Mutating a minibinder against 5-formyltetrahydrofolate cyclo-ligase

The target is 5-formyltetrahydrofolate cyclo-ligase from Croceimicrobium.

Target sequence: MKVSKQHIRSEILNKLQSLDSHLKEKWDHELQKVLFSFIEDIQPRTIHSFIPMDHEVNHWPVLETLHQKGITIIIPQIAPNRVLKPIIYEGKDQLKQSKWGTWEPLKGELYEQSIDLIICPGLAFDPKGGRLGYGGGYYDRFLKLHPESQTLALCYPFMLQAEIPTEAHDIRIKTILCKP

Starting binder sequence: SKKKIKSMTMKVKDDDGKVKTVTMTREELKELLKNGEFEDVDDDDDDVDDKIFPFKQKIKYKDKNGKTRTIKLYLFLTQLMELYLIFYEVIAAQ

The two are predicted to dock like this:
Amino acid sequence: MKVSKQHIRSEILNKLQSLDSHLKEKWDHELQKVLFSFIEDIQPRTIHSFIPMDHEVNHWPVLETLHQKGITIIIPQIAPNRVLKPIIYEGKDQLKQSKWGTWEPLKGELYEQSIDLIICPGLAFDPKGGRLGYGGGYYDRFLKLHPESQTLALCYPFMLQAEIPTEAHDIRIKTILCKP
Amino acid sequence: SKKKIKSMTMKVKDDDGKVKTVTMTREELKELLKNGEFEDVDDDDDDVDDKIFPFKQKIKYKDKNGKTRTIKLYLFLTQLMELYLIFYEVIAAQ
Repeated sequence: MKVSKQHIRSEILNKLQSLDSHLKEKWDHELQKVLFSFIEDIQPRTIHSFIPMDHEVNHWPVLETLHQKGITIIIPQIAPNRVLKPIIYEGKDQLKQSKWGTWEPLKGELYEQSIDLIICPGLAFDPKGGRLGYGGGYYDRFLKLHPESQTLALCYPFMLQAEIPTEAHDIRIKTILCKP
Repeated sequence: SKKKIKSMTMKVKDDDGKVKTVTMTREELKELLKNGEFEDVDDDDDDVDDKIFPFKQKIKYKDKNGKTRTIKLYLFLTQLMELYLIFYEVIAAQ
């Protein structure tokens, strides 16, 4: 029987909900080190990233450090027709938490130029760069607009699957960073 | 331990084509997911604001009379996550 996307999403969300907080902190710190090392290697001037929710990999301390060092950080703002507007991040004081618990910019300047690195969210990934998101199609559309960007995802061990069911035209993530 | 919802109030669009607000109990949601299959949402209807409800889930199911029905659920992220967690319980019980 073919494992559906919804089966995988359900199982991964259950594991995220059940993840021990001490183990999560340990894994987040390890992934922060791996992410920082990768970023030092590629030296991006611009980084687009989601702002992690409580259940997601907490990579934000790395991005905040880079922002304070002058790296341009770009964050998504949801817009109609499954659009993610790229908004320049101006620090935590310029964010507001939505009714739904997601962080959004209070205001922000639209970033309309090339993006060196995109950090992609997801529930599951495979070794060939397959990505399974929440099912809204937002990043699938966004990534098509930025084919030249480096793309990466951060992955707890249980989020790495042998194979993600993907369409032939889906954009693969170029780098999957998992716990060493 | 995380709190389980008792019900979910959401915008839906069924075979009648009208968007309405429905409250489904946890047990009604389990029954829908047990008897249904998720389908891709292939249209961009404008009946419900994407900024408020950015996620759509379409479920094809058999009603009590054996008739095939479709329901489209309009969800924000926390509702979508809860729907998937309820689906996990359905899968685990089989």

All structures here, and all verdicts on whether binding strengthens, weakens or holds, are computed rather than measured.

The first mutant, Q57S, F76V and Y84D, is computed to be unfavorable relative to the starting binder. Binder Y84 lies against target Q6, R9 and L13 and hydrogen bonds to the backbone of target Y134. The short aspartate offers only a hydrogen bond to Q6, probably a poor exchange for the ring. Binder V76 still meets target W100, and position 57 has little contact to lose.

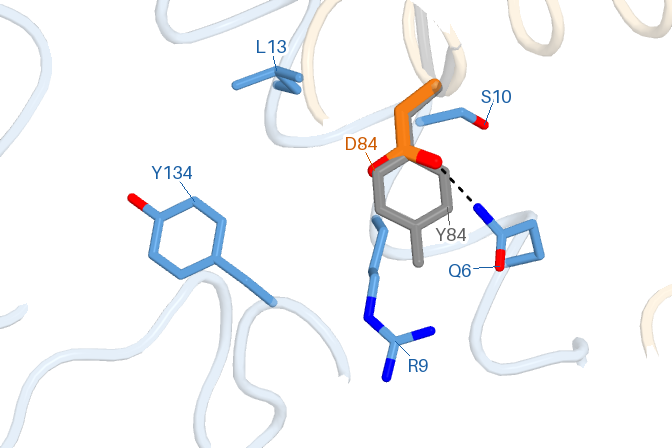
Binder Y84D, with the old side chain gray, the new one orange, and target Q6, R9, S10, L13 and Y134 blue. The close-ups each come from a single predicted structure, whose polar contacts are dashed; the text follows the consensus of the predictions, so the two can differ.

Combining F76K, Y84F and L85R is expected to reduce affinity sharply. Binder F84 keeps the ring packing but, lacking a hydroxyl, loses the bond to target Y134. Binder R85 trades leucine's packing on target L13, N14 and Q17 for a hydrogen bond to Q17. Either loss could matter, and the starting binder remains the current lead.

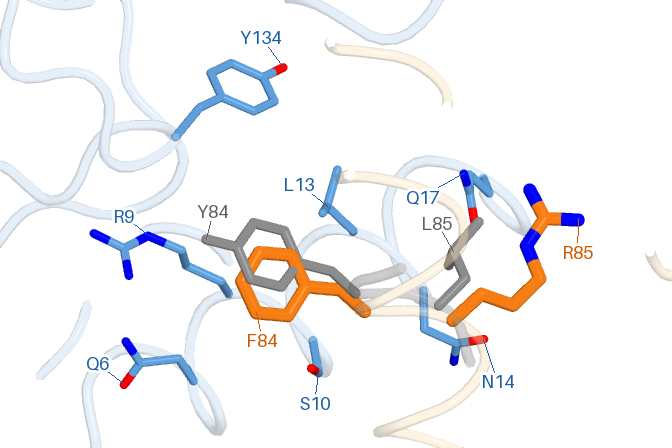
Binder Y84F and L85R near target Q6, R9, L13, N14, Q17 and Y134.

Together, I52E, L77M and M81L are expected to enhance affinity. Where isoleucine only grazes target W100, binder E52 makes a backbone hydrogen bond to it and a salt bridge with target K99. The longer M77 adds target T102 to its contacts with M53 and Y134, while binder L81 keeps methionine's partners. The credit cannot be divided, and all three mutations pass into the current lead.

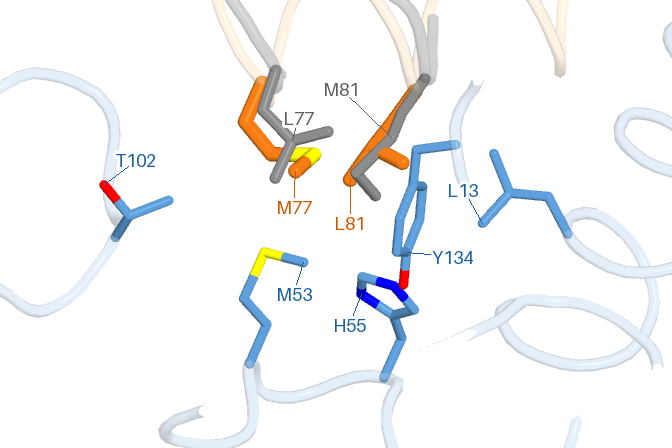
Binder M81L and L77M with target L13, M53, H55, T102 and Y134.

The mutant carrying D43Q, M77I and L80M is computed to be unfavorable. At binder position 43, a salt bridge with target R82 gives way to a hydrogen bond and packing. Binder I77 no longer reaches target T102, and binder M80 hardly meets target Y134, suggesting a looser hydrophobic fit.

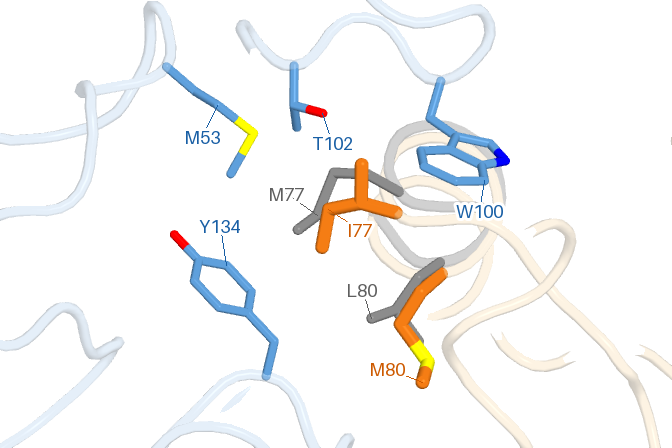
Binder M77I and L80M beside target M53, W100, T102 and Y134.

Reduced affinity is also expected from D50S, M77L and F87S. The small serines give up binder D50's hydrogen bond to the backbone of target N81 and binder F87's packing against target Q6 and H7. Leucine at 77 drops the contact with target T102. Any of these losses may contribute.

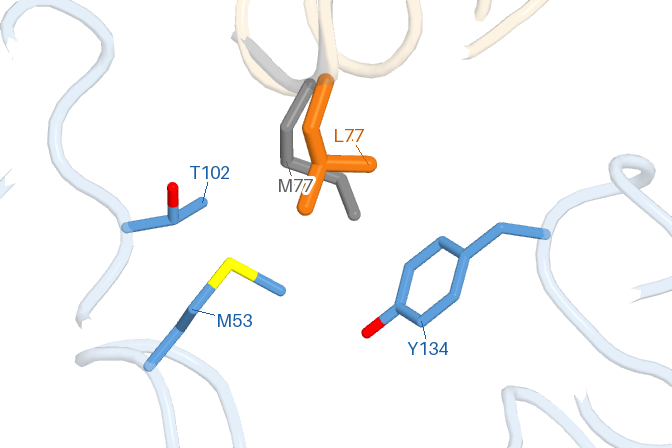
Binder M77L with target M53, T102 and Y134.

With F38T, E52P and F55Y, predicted affinity is essentially unchanged. Binder P52 loses the bonds to target K99 and W100 but rests on target P80. The ring at binder 55 swaps target Y134 for Y138, and binder T38 still touches target Q6. New bonds from binder D40 to target Q6 and R9 may offset the losses. The mutations are not kept.

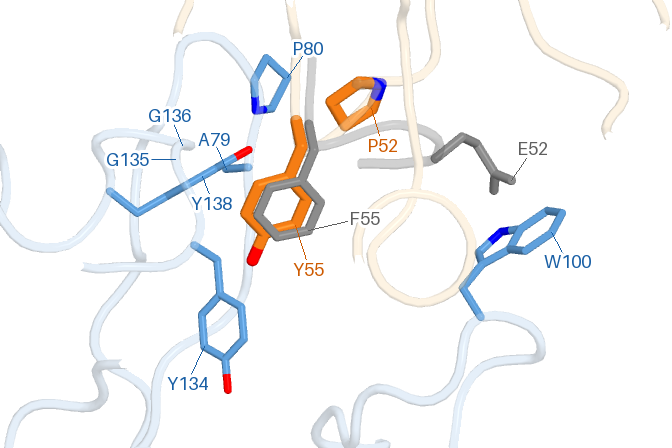
Binder F55Y and E52P among target P80, W100, Y134, G136 and Y138.

F38G, F55T and L85V are computed to be unfavorable as a set. Each shrinks a binder side chain: G38 scarcely reaches target Q6, T55 leaves target Y134 and G136, and V85 only brushes target Q17. The lost packing apparently outweighs polar contacts gained elsewhere with target R9 and R82.

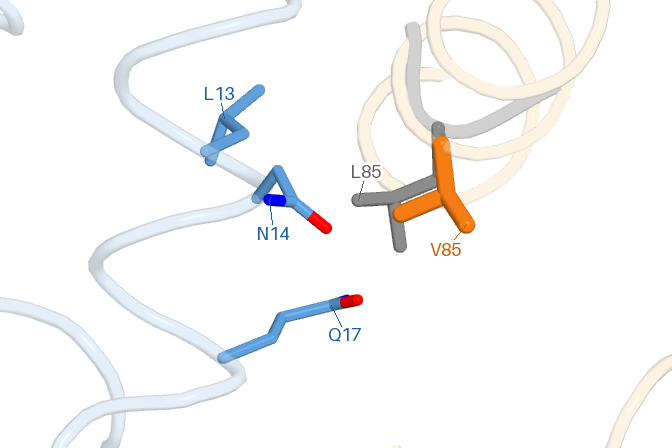
Binder L85V facing target L13, N14 and Q17.

A large reduction in affinity is expected for K2N, F76I and L85H. Like arginine earlier, binder H85 hydrogen bonds to target Q17 at the expense of leucine's packing, and binder Y84 loses its bond to target Y134. Contacts at binder positions 2 and 76 stay the same, so suspicion falls on 85, though it is not tested alone.

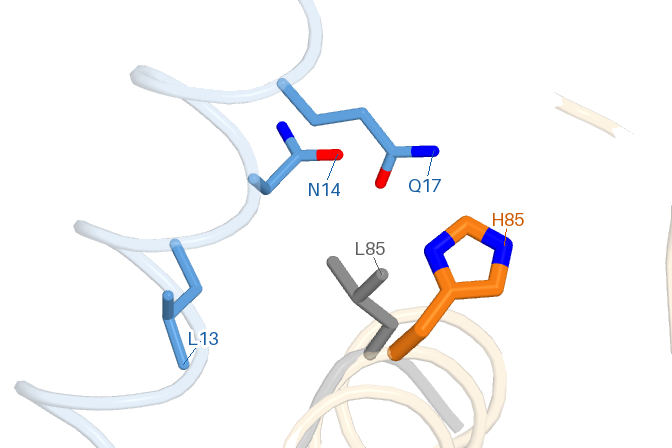
Binder L85H beside target L13, N14 and Q17.

The combination of L81F, L85A and F87H is computed to be strongly unfavorable. Binder F81 adds target M53, and binder H87 leaves target H7 to hydrogen bond with S10. However, binder A85 has no lasting contact, and binder M77 loses target Y134, perhaps crowded by the new phenylalanine. New contacts need not repay lost ones.

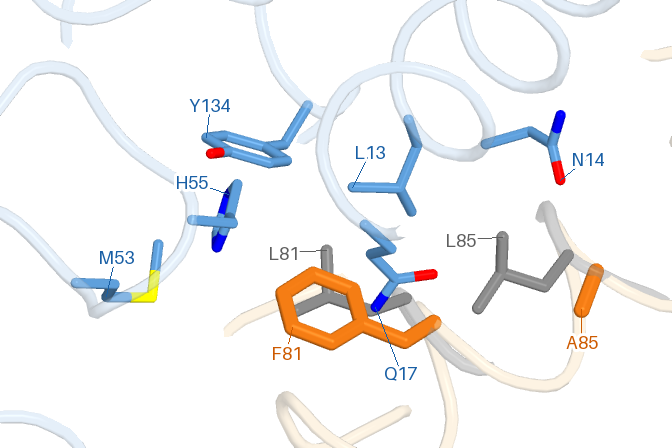
Binder L81F and L85A with target L13, N14, Q17, M53, H55 and Y134.

Introducing F55E, L80I and Y84L is expected to reduce affinity greatly. All three retreat from target Y134: binder E55 replaces ring packing with a hydrogen bond to the backbone of target G136, binder I80 makes only glancing contact, and binder L84 cannot supply tyrosine's hydrogen bond. This suggests that target Y134 is an important anchor.

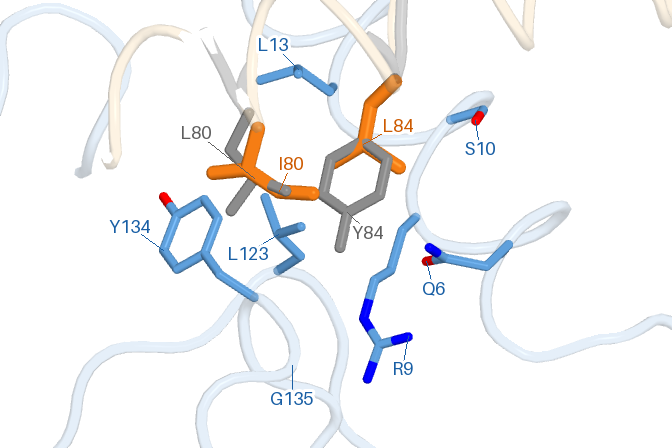
Binder Y84L and L80I near target Q6, R9, S10, L13 and Y134.

The mutant with V41D, Q57R and L81I is computed to be favorable. Binder positions 41 and 57 previously made little contact. Now D41 forms a backbone hydrogen bond to target R82, and R57 bonds to the backbone of target Y134 despite the nearby positive charge of target R9. Binder I81 keeps target L13 and exchanges H55 and Y134 for Q17. Elsewhere, binder D40 bonds to target Q6 and R9, while binder E52 loses its salt bridge. The new polar network plausibly explains the gain, and this mutant becomes the current lead.

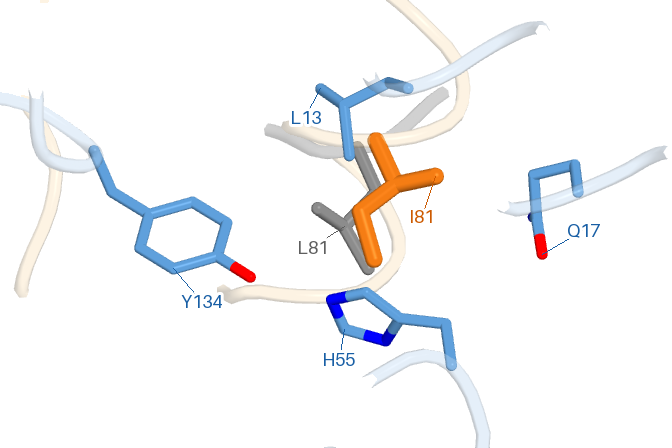
Binder L81I with target L13, Q17, H55 and Y134.

Against this lead, D50N, R57T and L80I are expected to reduce affinity. Binder N50 loses the bond to target R82 but gains others to target A79 and Y138. Binder T57 and I80 both fall away from target Y134, and binder D40 loses its salt bridge, which together may cost more than the asparagine returns.

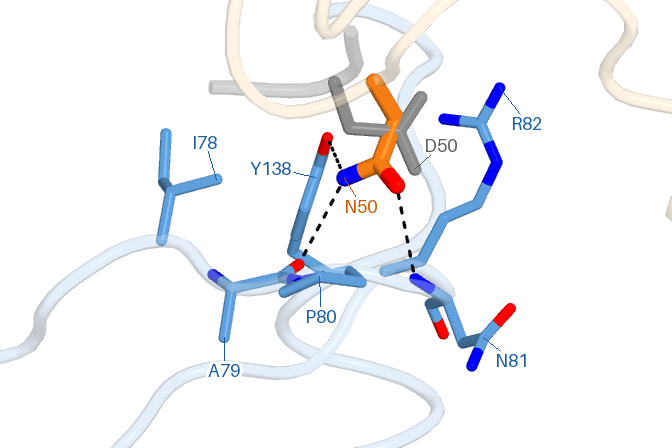
Binder D50N among target A79, P80, N81, R82 and Y138.

F38L, R57Q and F76P are computed to be roughly neutral, so the current lead stands. Binder L38 and P76 preserve packing on target Q6 and W100, respectively, implying that neither position needs an aromatic ring. Binder Q57 hydrogen bonds to target Q6 in place of Y134 and removes a like-charge pairing, possibly an even trade.

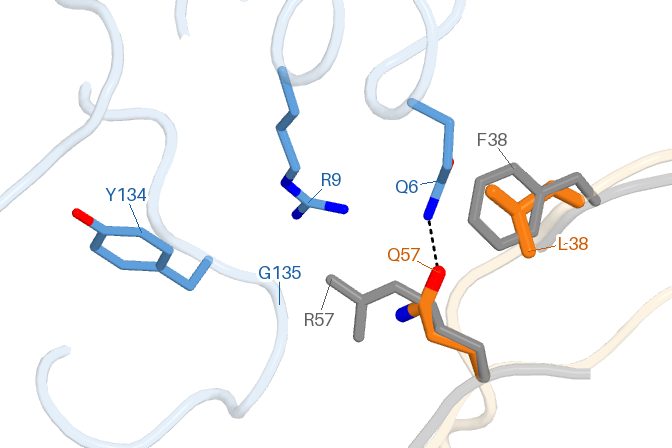
Binder R57Q and F38L near target Q6, R9, Y134 and G135.

Affinity is expected to be reduced by D42I, R57P and L85R. Binder P57 has no counterpart to arginine's bond with target Y134, and binder R85 holds target Q17 but releases N14. Position 42 stays marginal to the interface, making the other two likelier causes.

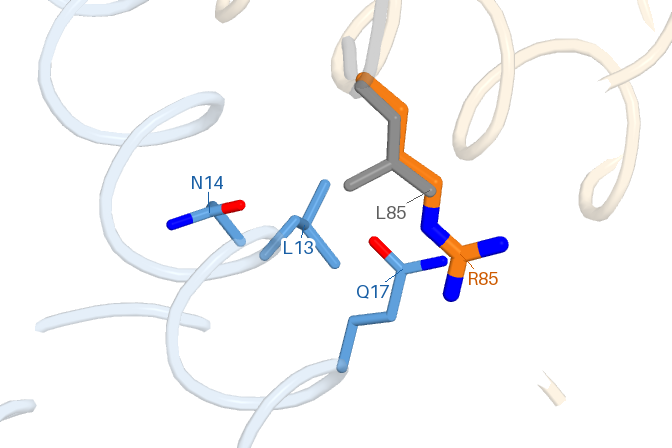
Binder L85R facing target L13, N14 and Q17.

Taken together, D40Y, R57L and T78V are computed to be unfavorable. Binder Y40 forfeits aspartate's hydrogen bond to target Q6 and salt bridge with target R9, and binder L57 loses the bond to target Y134. Position 78 only skims target W100 either way. The patch around target R9 seems to prefer polar partners.

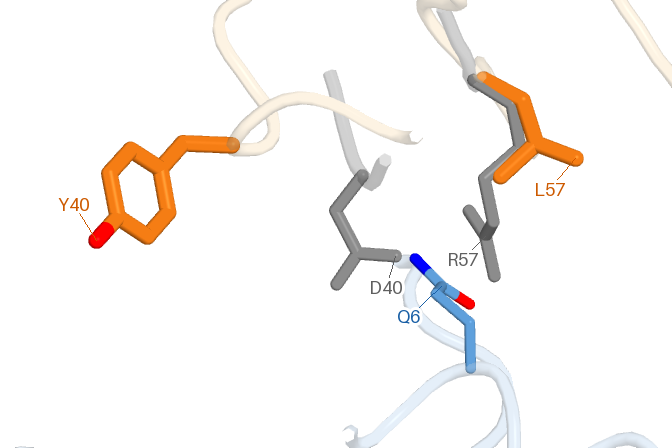
Binder D40Y and R57L near target Q6, with the old binder superimposed on the new pose.

The mutations K51E, L80V and Y84F are expected to reduce affinity. Binder E51 gains packing on target A79 and P80, but binder V80 falls almost out of reach of target Y134. Binder F84 keeps most of the ring's packing while losing tyrosine's hydrogen bonds to target Q6 and R9, again hinting that the hydroxyl matters.

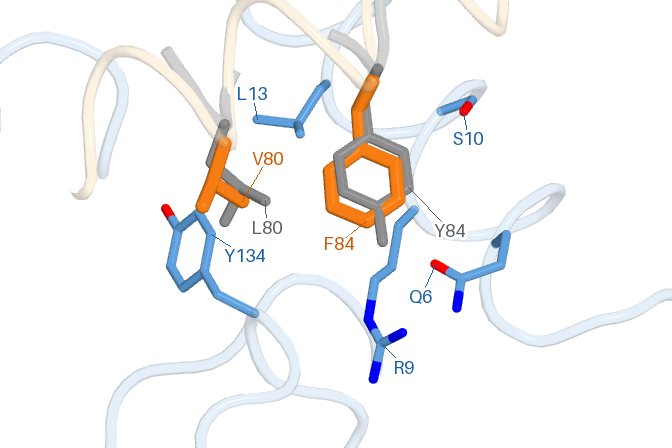
Binder Y84F and L80V with target Q6, R9, S10, L13 and Y134.

Little change in affinity is expected from E52I, M77L and I91A, and they are not adopted. Binder I52 still rests on target W100, and binder L77 on target M53 and Y134. The current lead already lacks the contacts with target K99 and T102, which may explain why these reversions are tolerated. Binder A91 largely lets go of target H7 without evident cost.

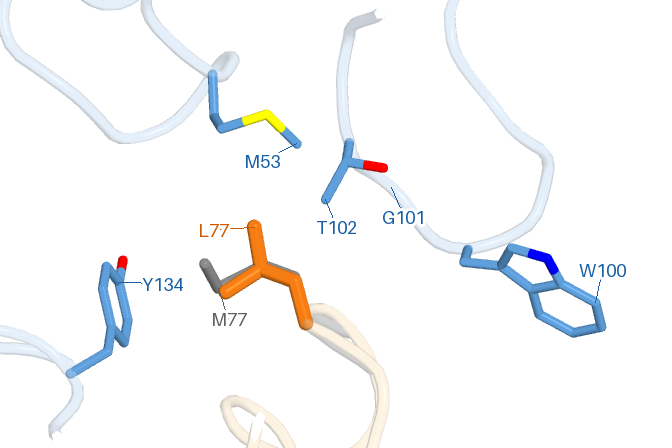
Binder M77L beside target M53, W100, T102 and Y134.

The best design overall carries V41D, I52E, Q57R, L77M and M81I. These mutations are expected to enhance affinity greatly over the starting binder, and the interface is predicted with confidence.

Final binder sequence: SKKKIKSMTMKVKDDDGKVKTVTMTREELKELLKNGEFEDDDDDDDDVDDKEFPFKRKIKYKDKNGKTRTIKLYLFMTQLIELYLIFYEVIAAQ

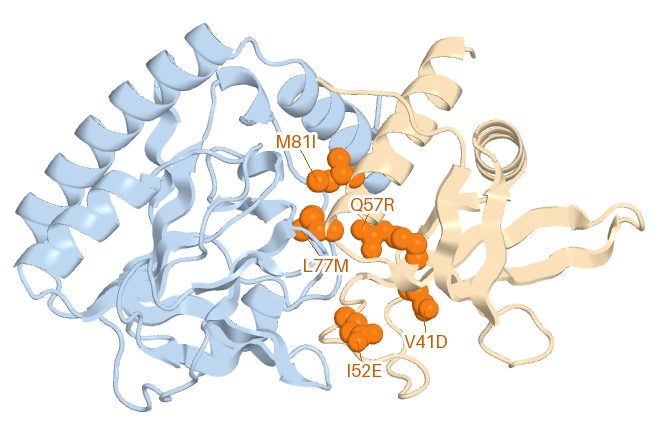
The final complex, with the target pale blue, the binder pale orange, and side chains that differ from the start as orange spheres.

Because the mutations come in groups, the lessons for single positions are inferences. The predictions favor a binder helix that covers both the target helix from Q6 to Q17 and target Y134. Its key residues appear to be Y84, with both ring and hydroxyl, and the leucines at 80 and 85, since every mutant replacing one of them fares worse. Medium-sized hydrophobic side chains at binder 77 and 81 and aromatic ones at 55 and 87 support them, alongside the untested Y88.

Around this core, the predictions favor aspartate at binder 40 for target Q6 and R9, aspartates at 41 and 50 for the target loop at N81 and R82, and a long hydrogen-bonding side chain, arginine or glutamine, at 57. Binder positions 38, 52, 76 and 91 accept some substitutions. The predictions argue against shrinking the core side chains, placing isoleucine or valine at 80, or trading the packing at 55 or 85 for a hydrogen bond.